Q: What is the starting design, and how does it sit on the target?

A: The target is a peptidase C51 domain-containing protein from Bacteroidota: MNPAVGMGERIVGIANGYVGSIDYNLLSKKGDFLPGNTKCNKFVYDVLLQAGASPGLPNQPGRWGMPGPKPPIAAQWANANYNISGWVVVSSPMPGDVASFSGHVGIVSGNGLTISATLHNGVVRNDWGFRTGRTPVFRRFVGYSQYY

The starting minibinder is: EDELIAALKGTNFDGMTEKQLQQFFDALIRFLIDNGYISDDDDDDDNYLLRLVVYYYKYYRRRLQ

Backbone model:
């Protein structure tokens, strides 16, 4: 791995590996996200977990014996006043940032593009997060607090 | 939207396999996206048609056991 590669580039690389996957479609099953559950937030969560940048969850991540998904929902990512541990709101997007509106969340890939899981067309790289008339909330990983 | 509700309630889902049910709802979702009634990349919980489709999909899937 090139030592100059940051977390943002790692996140984008992982997200790009999912382009074309239908595993996050509305009627697909992905882990505890069942057919009929929307999965844009699950996609983002899985990418970030694999990258080592897992977001803080309001109900604690990964609780044993608790059915169902714990990823922050798109509305939580999009609420600039809602804390997500390790992630800060930023004004200018960079590759690897999370872009969100209350109804959809994805990964900034660069060059005016995002990667996100759609309802029916799989994980796509397109201009979703940069379409005119709306500006998403962007968040960037800054690491976790150290004890002491 | 009244026509969608009537079609969902009036469609004979009895006797469908789970695969046939999923194929029907996949086609319905594709139709709604293709005609601009719902967005492929905006899964806002406030979209009435999306909520309706999801509700009836889950309802009939559960009845198939």
């Amino acid at each position: 791995m090139n030592p100059a590669v940051g977390m943002g580039e790692r996140i984008v690389g992982i997200a790009n590996g999912y382009v074309g996957s239908i595993d996050y479609n509305l009627l697909s099953k992905k882990g505890d996200f069942l057919p009929g559950n929307t999965k844009c937030n699950k996609f983002v969560y899985d990418v970030l977990l694999q990258a080592g940048a897992s977001p803080g969850l309001p109900n604690q991540p990964g609780r044993w014996g608790m059915p169902g998904p714990k990823p922050p929902i798109a509305a939580q990512w999009a609420n600039a006043n809602y804390n997500i541990s390790g992630w800060v709101v930023v004004s200018s997007p960079m590759p690897g940032d999370v872009a969100s509106f209350s109804g959809h969340v994805g990964i900034v890939s660069g060059n005016g593009l995002t990667i996100s899981a759609t309802l029916h067309n799989g994980v796509v790289r397109n201009d979703w997060g940069f379409r005119t008339g709306r500006t998403p909330v962007f968040r960037r990983f800054v690491g976790y607090s150290q004890y002491y | 939207e009244d026509e969608l509700i009537a079609a969902l309630k009036g469609t004979n889902f009895d006797g469908m396999t789970e695969k046939q049910l999923q194929q029907f709802f996949d086609a319905l979702i594709r139709f709604l996206i293709d005609n601009g009634y719902i967005s492929d990349d905006d899964d806002d919980d406030d979209n009435y048609l999306l909520r309706l489709v999801v509700y009836y999909y889950k309802y009939y899937r559960r009845r198939l056991q």

It has three helices, with an acidic loop between the second and third, and no reliably predicted placement on the target. All structures and outcomes here are computed, not measured. Each mutant is built on the best design so far, called the reference, and compared with it.

Q: How does the binder mutant D40->V/D41->L/K58->I bind?

A: It is predicted to bind more weakly than the reference. Two loop carboxylates and a helix 3 lysine become hydrophobic, but neither design docks convincingly, so contacts offer no explanation.

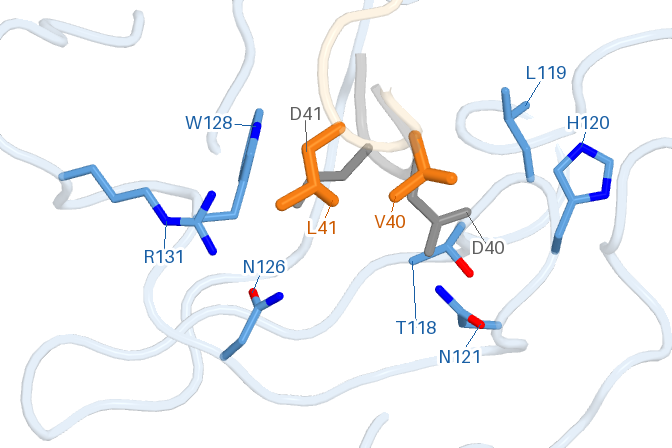
D40->V/D41->L near target T118, N121 and W128, with old side chains gray, new ones orange and target residues blue. In every panel, a dashed line is a polar contact in that particular model; some don't hold up in repeat predictions, and the text doesn't count them.

Q: Is D40->F/Y57->R stronger or weaker?

A: Weaker, by prediction. The loop gains an aromatic ring and helix 3 trades one for a charge. The placement stays uncertain, leaving the cause unknown.

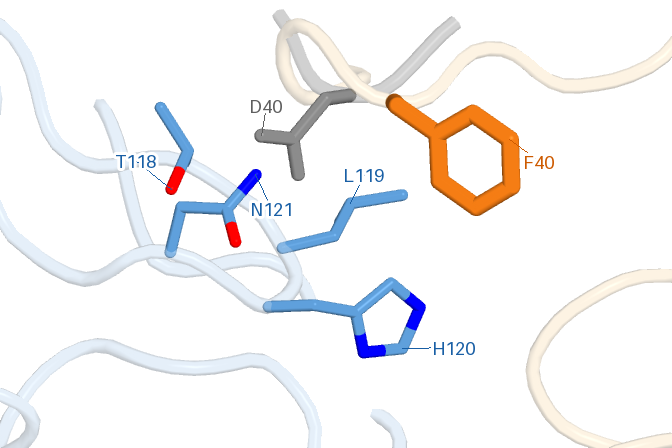
D40->F with target T118, L119, H120 and N121.

Q: How would Q22->I/I29->L change the interaction?

A: It is expected to strengthen it, and this becomes the reference. A definite pose appears: on helix 2, I22 rests against target P35, and L29 against target L26, L119 and H120. Both plausibly suit this largely nonpolar surface, though their contributions cannot be separated.

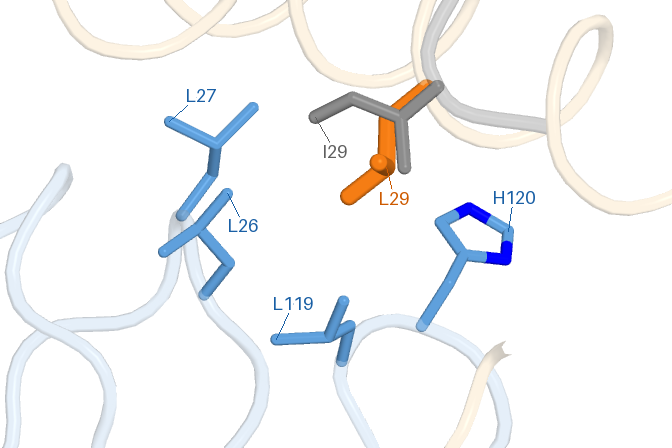
I29->L with target L26, L27, L119 and H120.

Q: Does L29->Y/D42->L/D45->H make the binder stick better?

A: No, predicted binding is far worse, and the pose dissolves. Loop residue D42 only grazes target G103 and H104, and D45 has no lasting contact, so suspicion falls on tyrosine crowding the spot L29 fills.

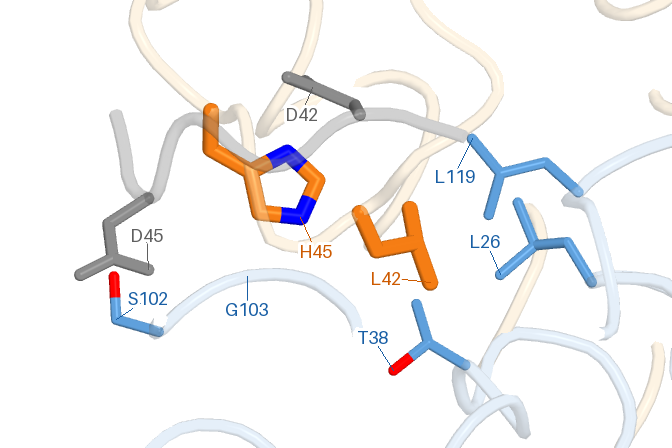
D42->L/D45->H overlaid on the earlier pose, with target T38, S102 and G103.

Q: What follows from I22->E/I33->H/Y57->W/K58->Y?

A: Decline, a large predicted one, with no reliable docking. Position 22 takes a charge where it met target P35, and a larger ring replaces Y57, which lay against target L27, P35 and G36. Either may matter more than replacing the lightly touching I33 and K58.

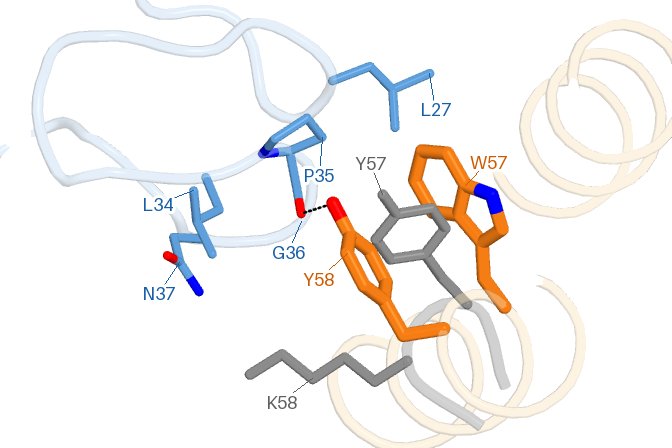
Y57->W/K58->Y with target L27, P35, G36 and N37.

Q: Is F25->W/L29->D/L50->M/Y57->M likely to be stickier?

A: No, it is modelled as far less sticky and has no settled position. Aspartate at 29 would be costly to bury between target leucines. However, L50 against target L119, the Y57 ring and F25 at the edge of target L27 all change too.

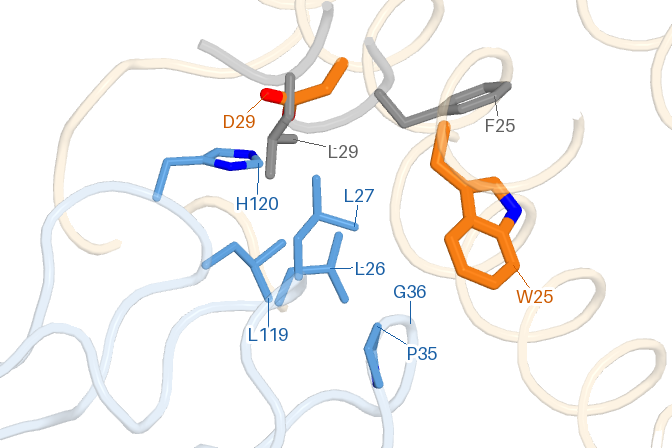
L29->D/F25->W with target L26, L27, L119 and H120.

Q: How does D42->T/D43->F compare with the reference?

A: It is predicted to bind much more weakly, losing its pose. Both aspartates only brush target G103 and H104, which hardly explains the drop. Perhaps the loop's shape or charge matters.

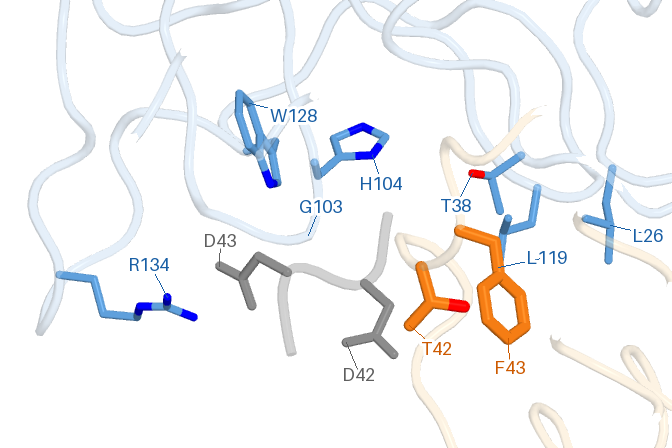
D42->T/D43->F overlaid on the earlier pose, with target T38, G103 and H104.

Q: Stronger or weaker for I22->M/L29->Y/D42->E?

A: Much weaker in the model, with no clear docking. The changes at 22 and 42 are conservative, while tyrosine again replaces the leucine nestled against target L26, L119 and H120. That suggests a poor fit without isolating it.

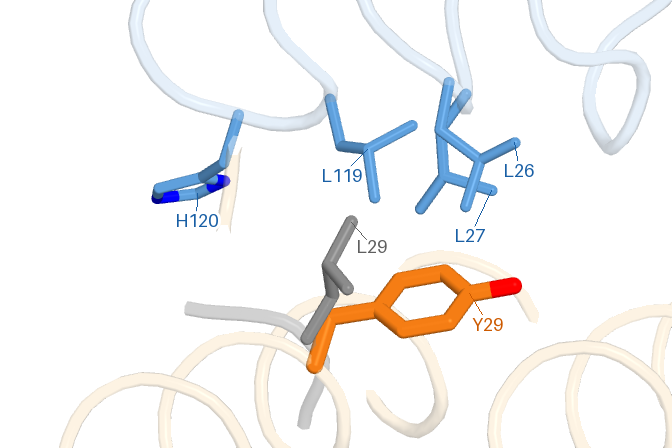
L29->Y with target L26, L27, L119 and H120.

Q: What would D26->Q/D40->N/D41->H/V54->N do?

A: It would greatly weaken predicted binding, and the pose goes. In the reference, D40 hydrogen-bonds to target T118 and N121 and the backbone of L119 and H120, a network asparagine may serve less well. Also replaced are D41, salt-bridged to target R131; D26, hydrogen-bonded to target H120; and V54, against target L26.

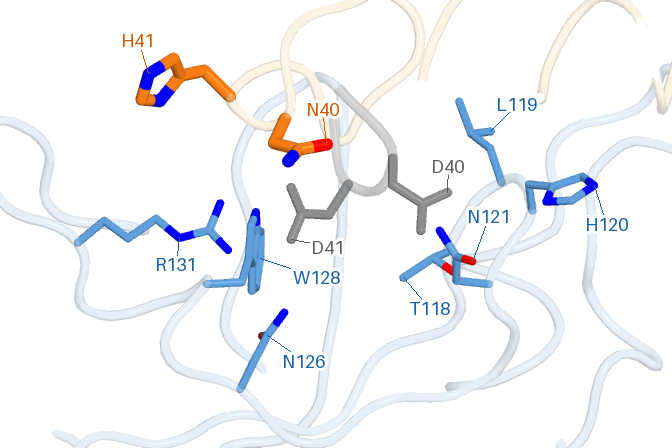
D40->N/D41->H overlaid on the earlier pose, with target T118, N121 and R131.

Q: Does L29->H/D41->P improve binding?

A: No, it is computed to be far worse, with no dependable placement. Histidine brings polarity to L29's hydrophobic contact. Proline cannot reproduce D41's hydrogen bond to target N126 or its salt bridge, and it constrains the loop. Either could be responsible.

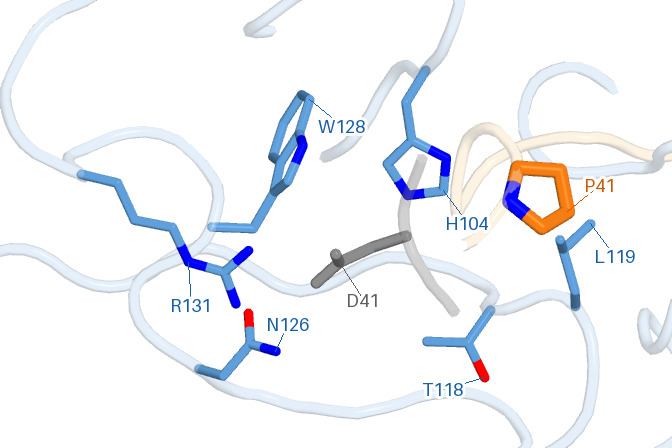
D41->P overlaid on the earlier pose, with target H104, N126, W128 and R131.

Q: A verdict on S39->D/D41->Q/Y57->F/R61->Y?

A: Improvement, as predicted, making this the reference. Q41 gives up the salt bridge but keeps target H104, N126 and W128, adding contact with T118 and hydrogen bonds to S116 and, through backbone, W128. A longer, neutral amide seems to suit this site.

F57 retains tyrosine's contacts, and D39, like serine, just skims target L119. Y61 reaches target P35, which arginine did not hold, and rings often stack well on proline. Binder K58 also settles on target G36, while D26 leaves target L27. No single mutation can take the credit.

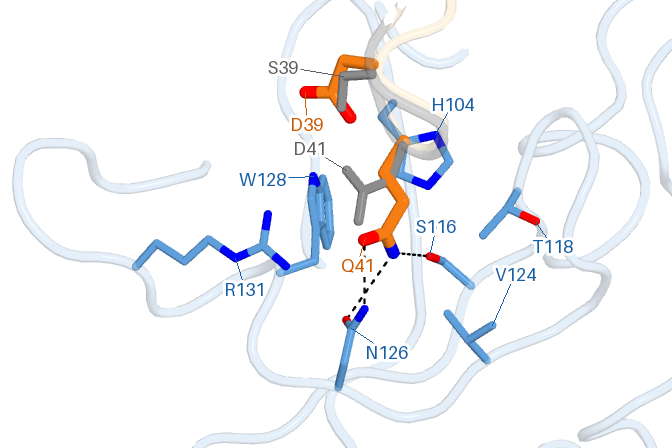
D41->Q/S39->D with target H104, S116, T118, N126 and W128.

Q: Is D26->L/D43->E likely to be stickier?

A: No, far less sticky by prediction, and the docking becomes uncertain. Leucine cannot make D26's hydrogen bond to target H120. D43 sits against target T38 and shares a backbone hydrogen bond with G103, where a longer glutamate may not fit.

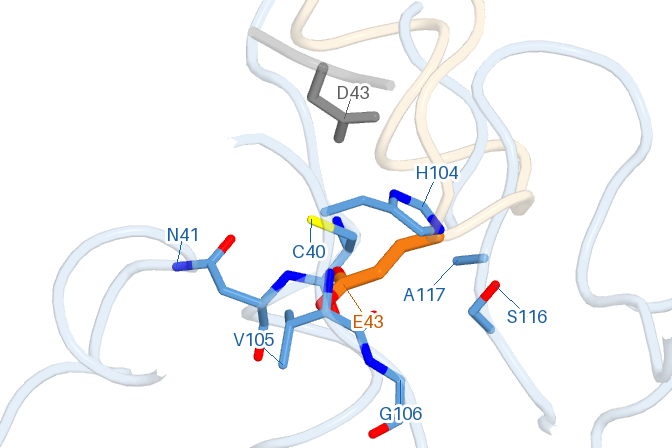
D43->E overlaid on the earlier pose, with target C40, H104 and S116.

Q: How does L29->M/I33->T bind?

A: It is predicted to bind about as the reference does, and is not kept. Flexible, nonpolar methionine preserves L29's contacts with target L26, L119 and H120. T33 stays marginal near target H120 and N121, and binder F25 moves against target L27.

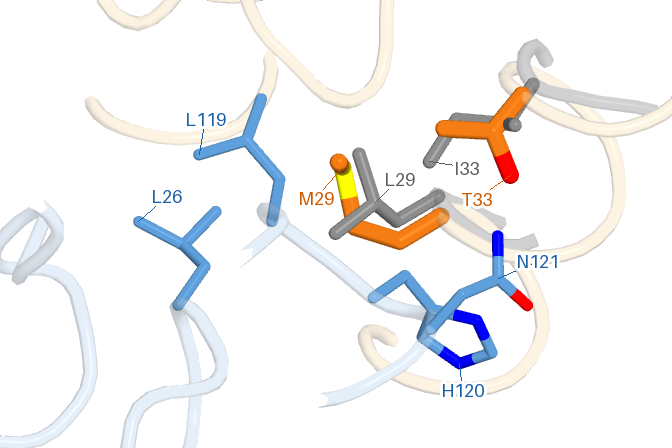
L29->M/I33->T with target L26, L119, H120 and N121.

Q: Is D26->K/L49->Y stronger or weaker?

A: Much stronger in the prediction, and it becomes the reference. K26 trades aspartate's hydrogen bond to target H120 for contact with target L27, presumably through its long hydrocarbon stem, so that bond is dispensable here. Neither residue at 49 holds the target, making K26 the likelier contributor, though Y49 could help indirectly.

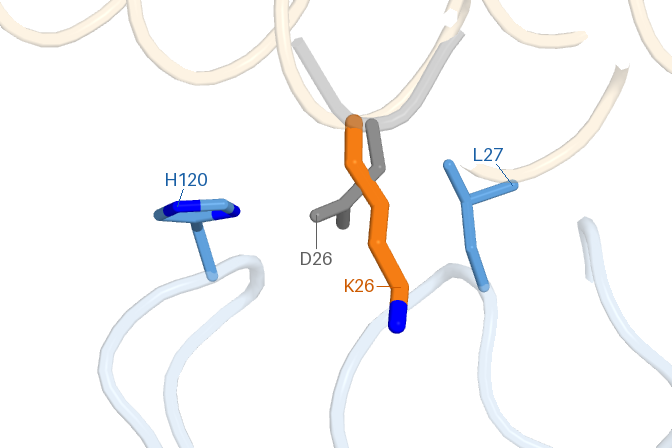
D26->K with target L27 and H120.

Q: How would R30->K/D43->H affect the interaction?

A: It is expected to weaken it greatly. The binder shifts, and neither new residue keeps a stable contact. R30 no longer lies on target H120. Gone too are D43's contacts with target T38 and C40 and hydrogen bonds to G103 and H104, suggesting histidine fits poorly. Binder I33 and Y61 also lose target H120 and P35, respectively.

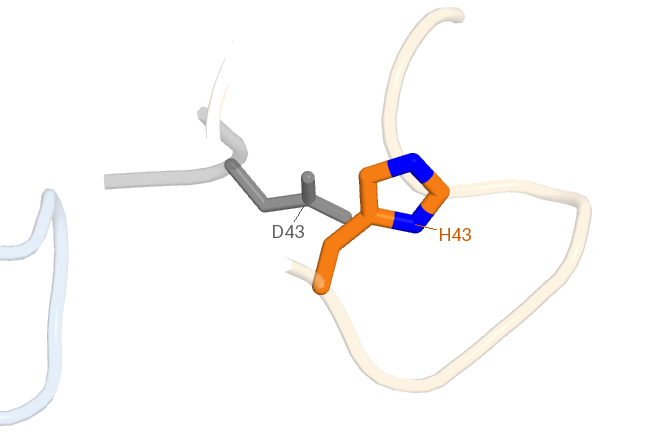
D43->H with the old binder overlaid on the new pose and no target residue near enough to draw.

Q: Does F25->R/I38->V/D39->E make it stick better?

A: No, modelled binding is far worse, without a trustworthy pose. F25 only grazes target L27, and I38 and D39 target L119, so contacts explain little. Arginine at 25 might disturb the binder's own packing.

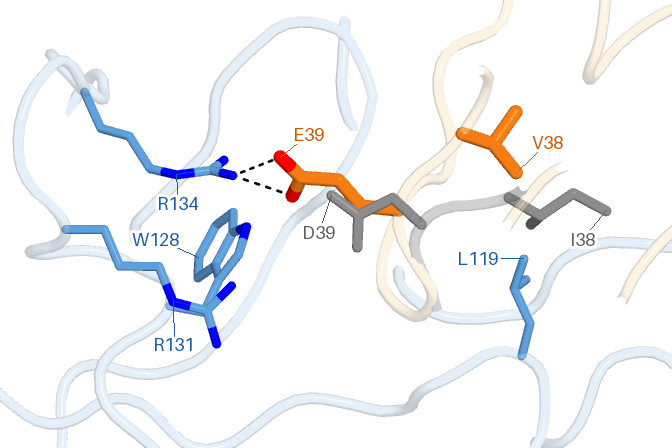
D39->E/I38->V with target L119, W128 and R131.

Q: And L4->V/I5->E/R62->K?

A: Improvement, according to the prediction, and it becomes the reference. Positions 4 and 5 in helix 1 and 62 in helix 3 make no persistent target contact before or after, so contacts do not account for the gain.

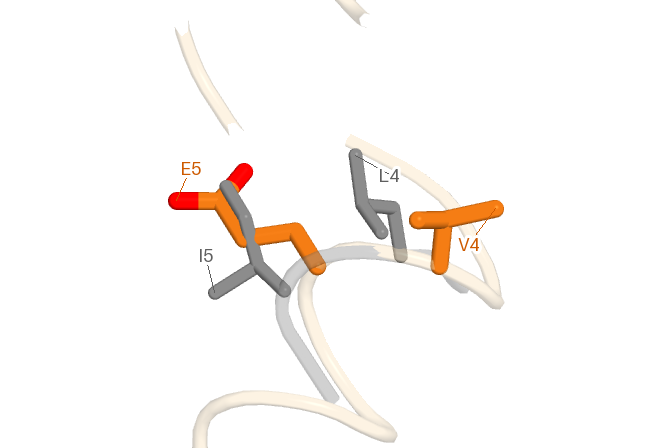
L4->V/I5->E, with no target residue near enough to draw.

Q: Is D40->Y/Q41->N/D43->T likely to be stickier?

A: No, it is predicted to be far less sticky, with no firm placement. Three loop anchors change together. Tyrosine is probably too bulky for D40's network around target T118 and N121, asparagine may fall short of Q41's partners S116 and N126, and threonine lacks the carboxylate D43 offers target H104.

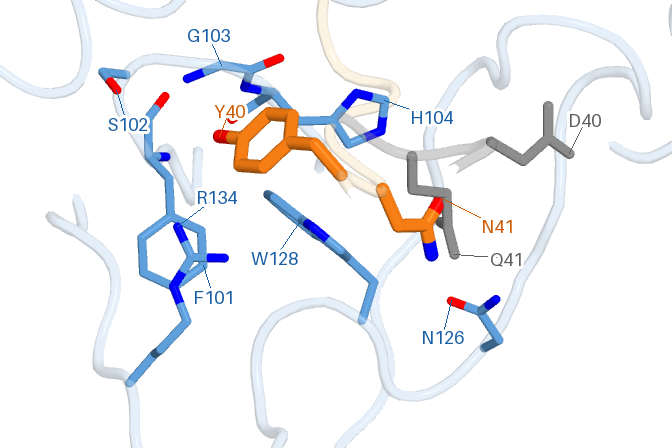
D40->Y/Q41->N overlaid on the earlier pose, with target H104, N126 and W128.

Q: Which design comes out best?

A: The L4->V/I5->E/R62->K mutant, which also carries Q22->I/I29->L, S39->D/D41->Q/Y57->F/R61->Y and D26->K/L49->Y. It docks confidently and is predicted to bind far better than the start: EDEVEAALKGTNFDGMTEKQLIQFFKALLRFLIDNGYIDDQDDDDDNYYLRLVVYYFKYYYKRLQ

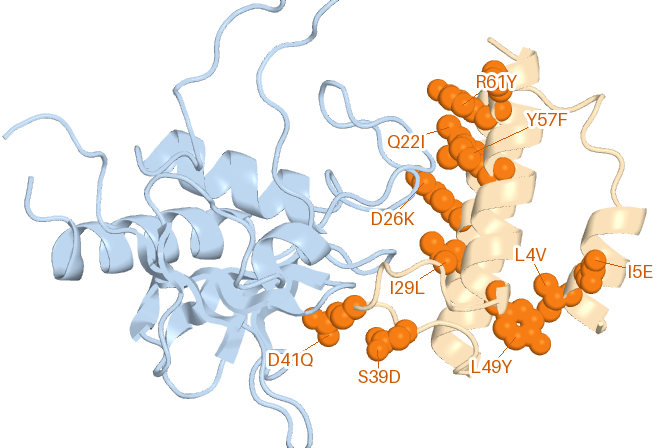
The final complex, with the target pale blue, the binder pale orange and side chains that differ from the start as orange spheres.

Q: What does this target want from a binder?

A: The predictions favor a polar loop alongside hydrophobic helix contacts. In the loop, they favor aspartate at 40 for hydrogen bonds along target T118 to N121, glutamine at 41 for target S116, N126 and W128, and aspartate at 43 for target G103 and H104.

On helix 2, they favor leucine or methionine at 29 against target L26, L119 and H120, with K26 on target L27, and R30 and I33 on target H120. On helix 3, L50 and V54 cover target L119 and L26, F57 and Y61 set rings against target P35, and K58 hydrogen-bonds to target N37.

They disfavor tyrosine, histidine or aspartate at 29, and every tested replacement of D40 or D43. Since all mutations come in groups, these preferences are inferences, best supported where several mutants agree.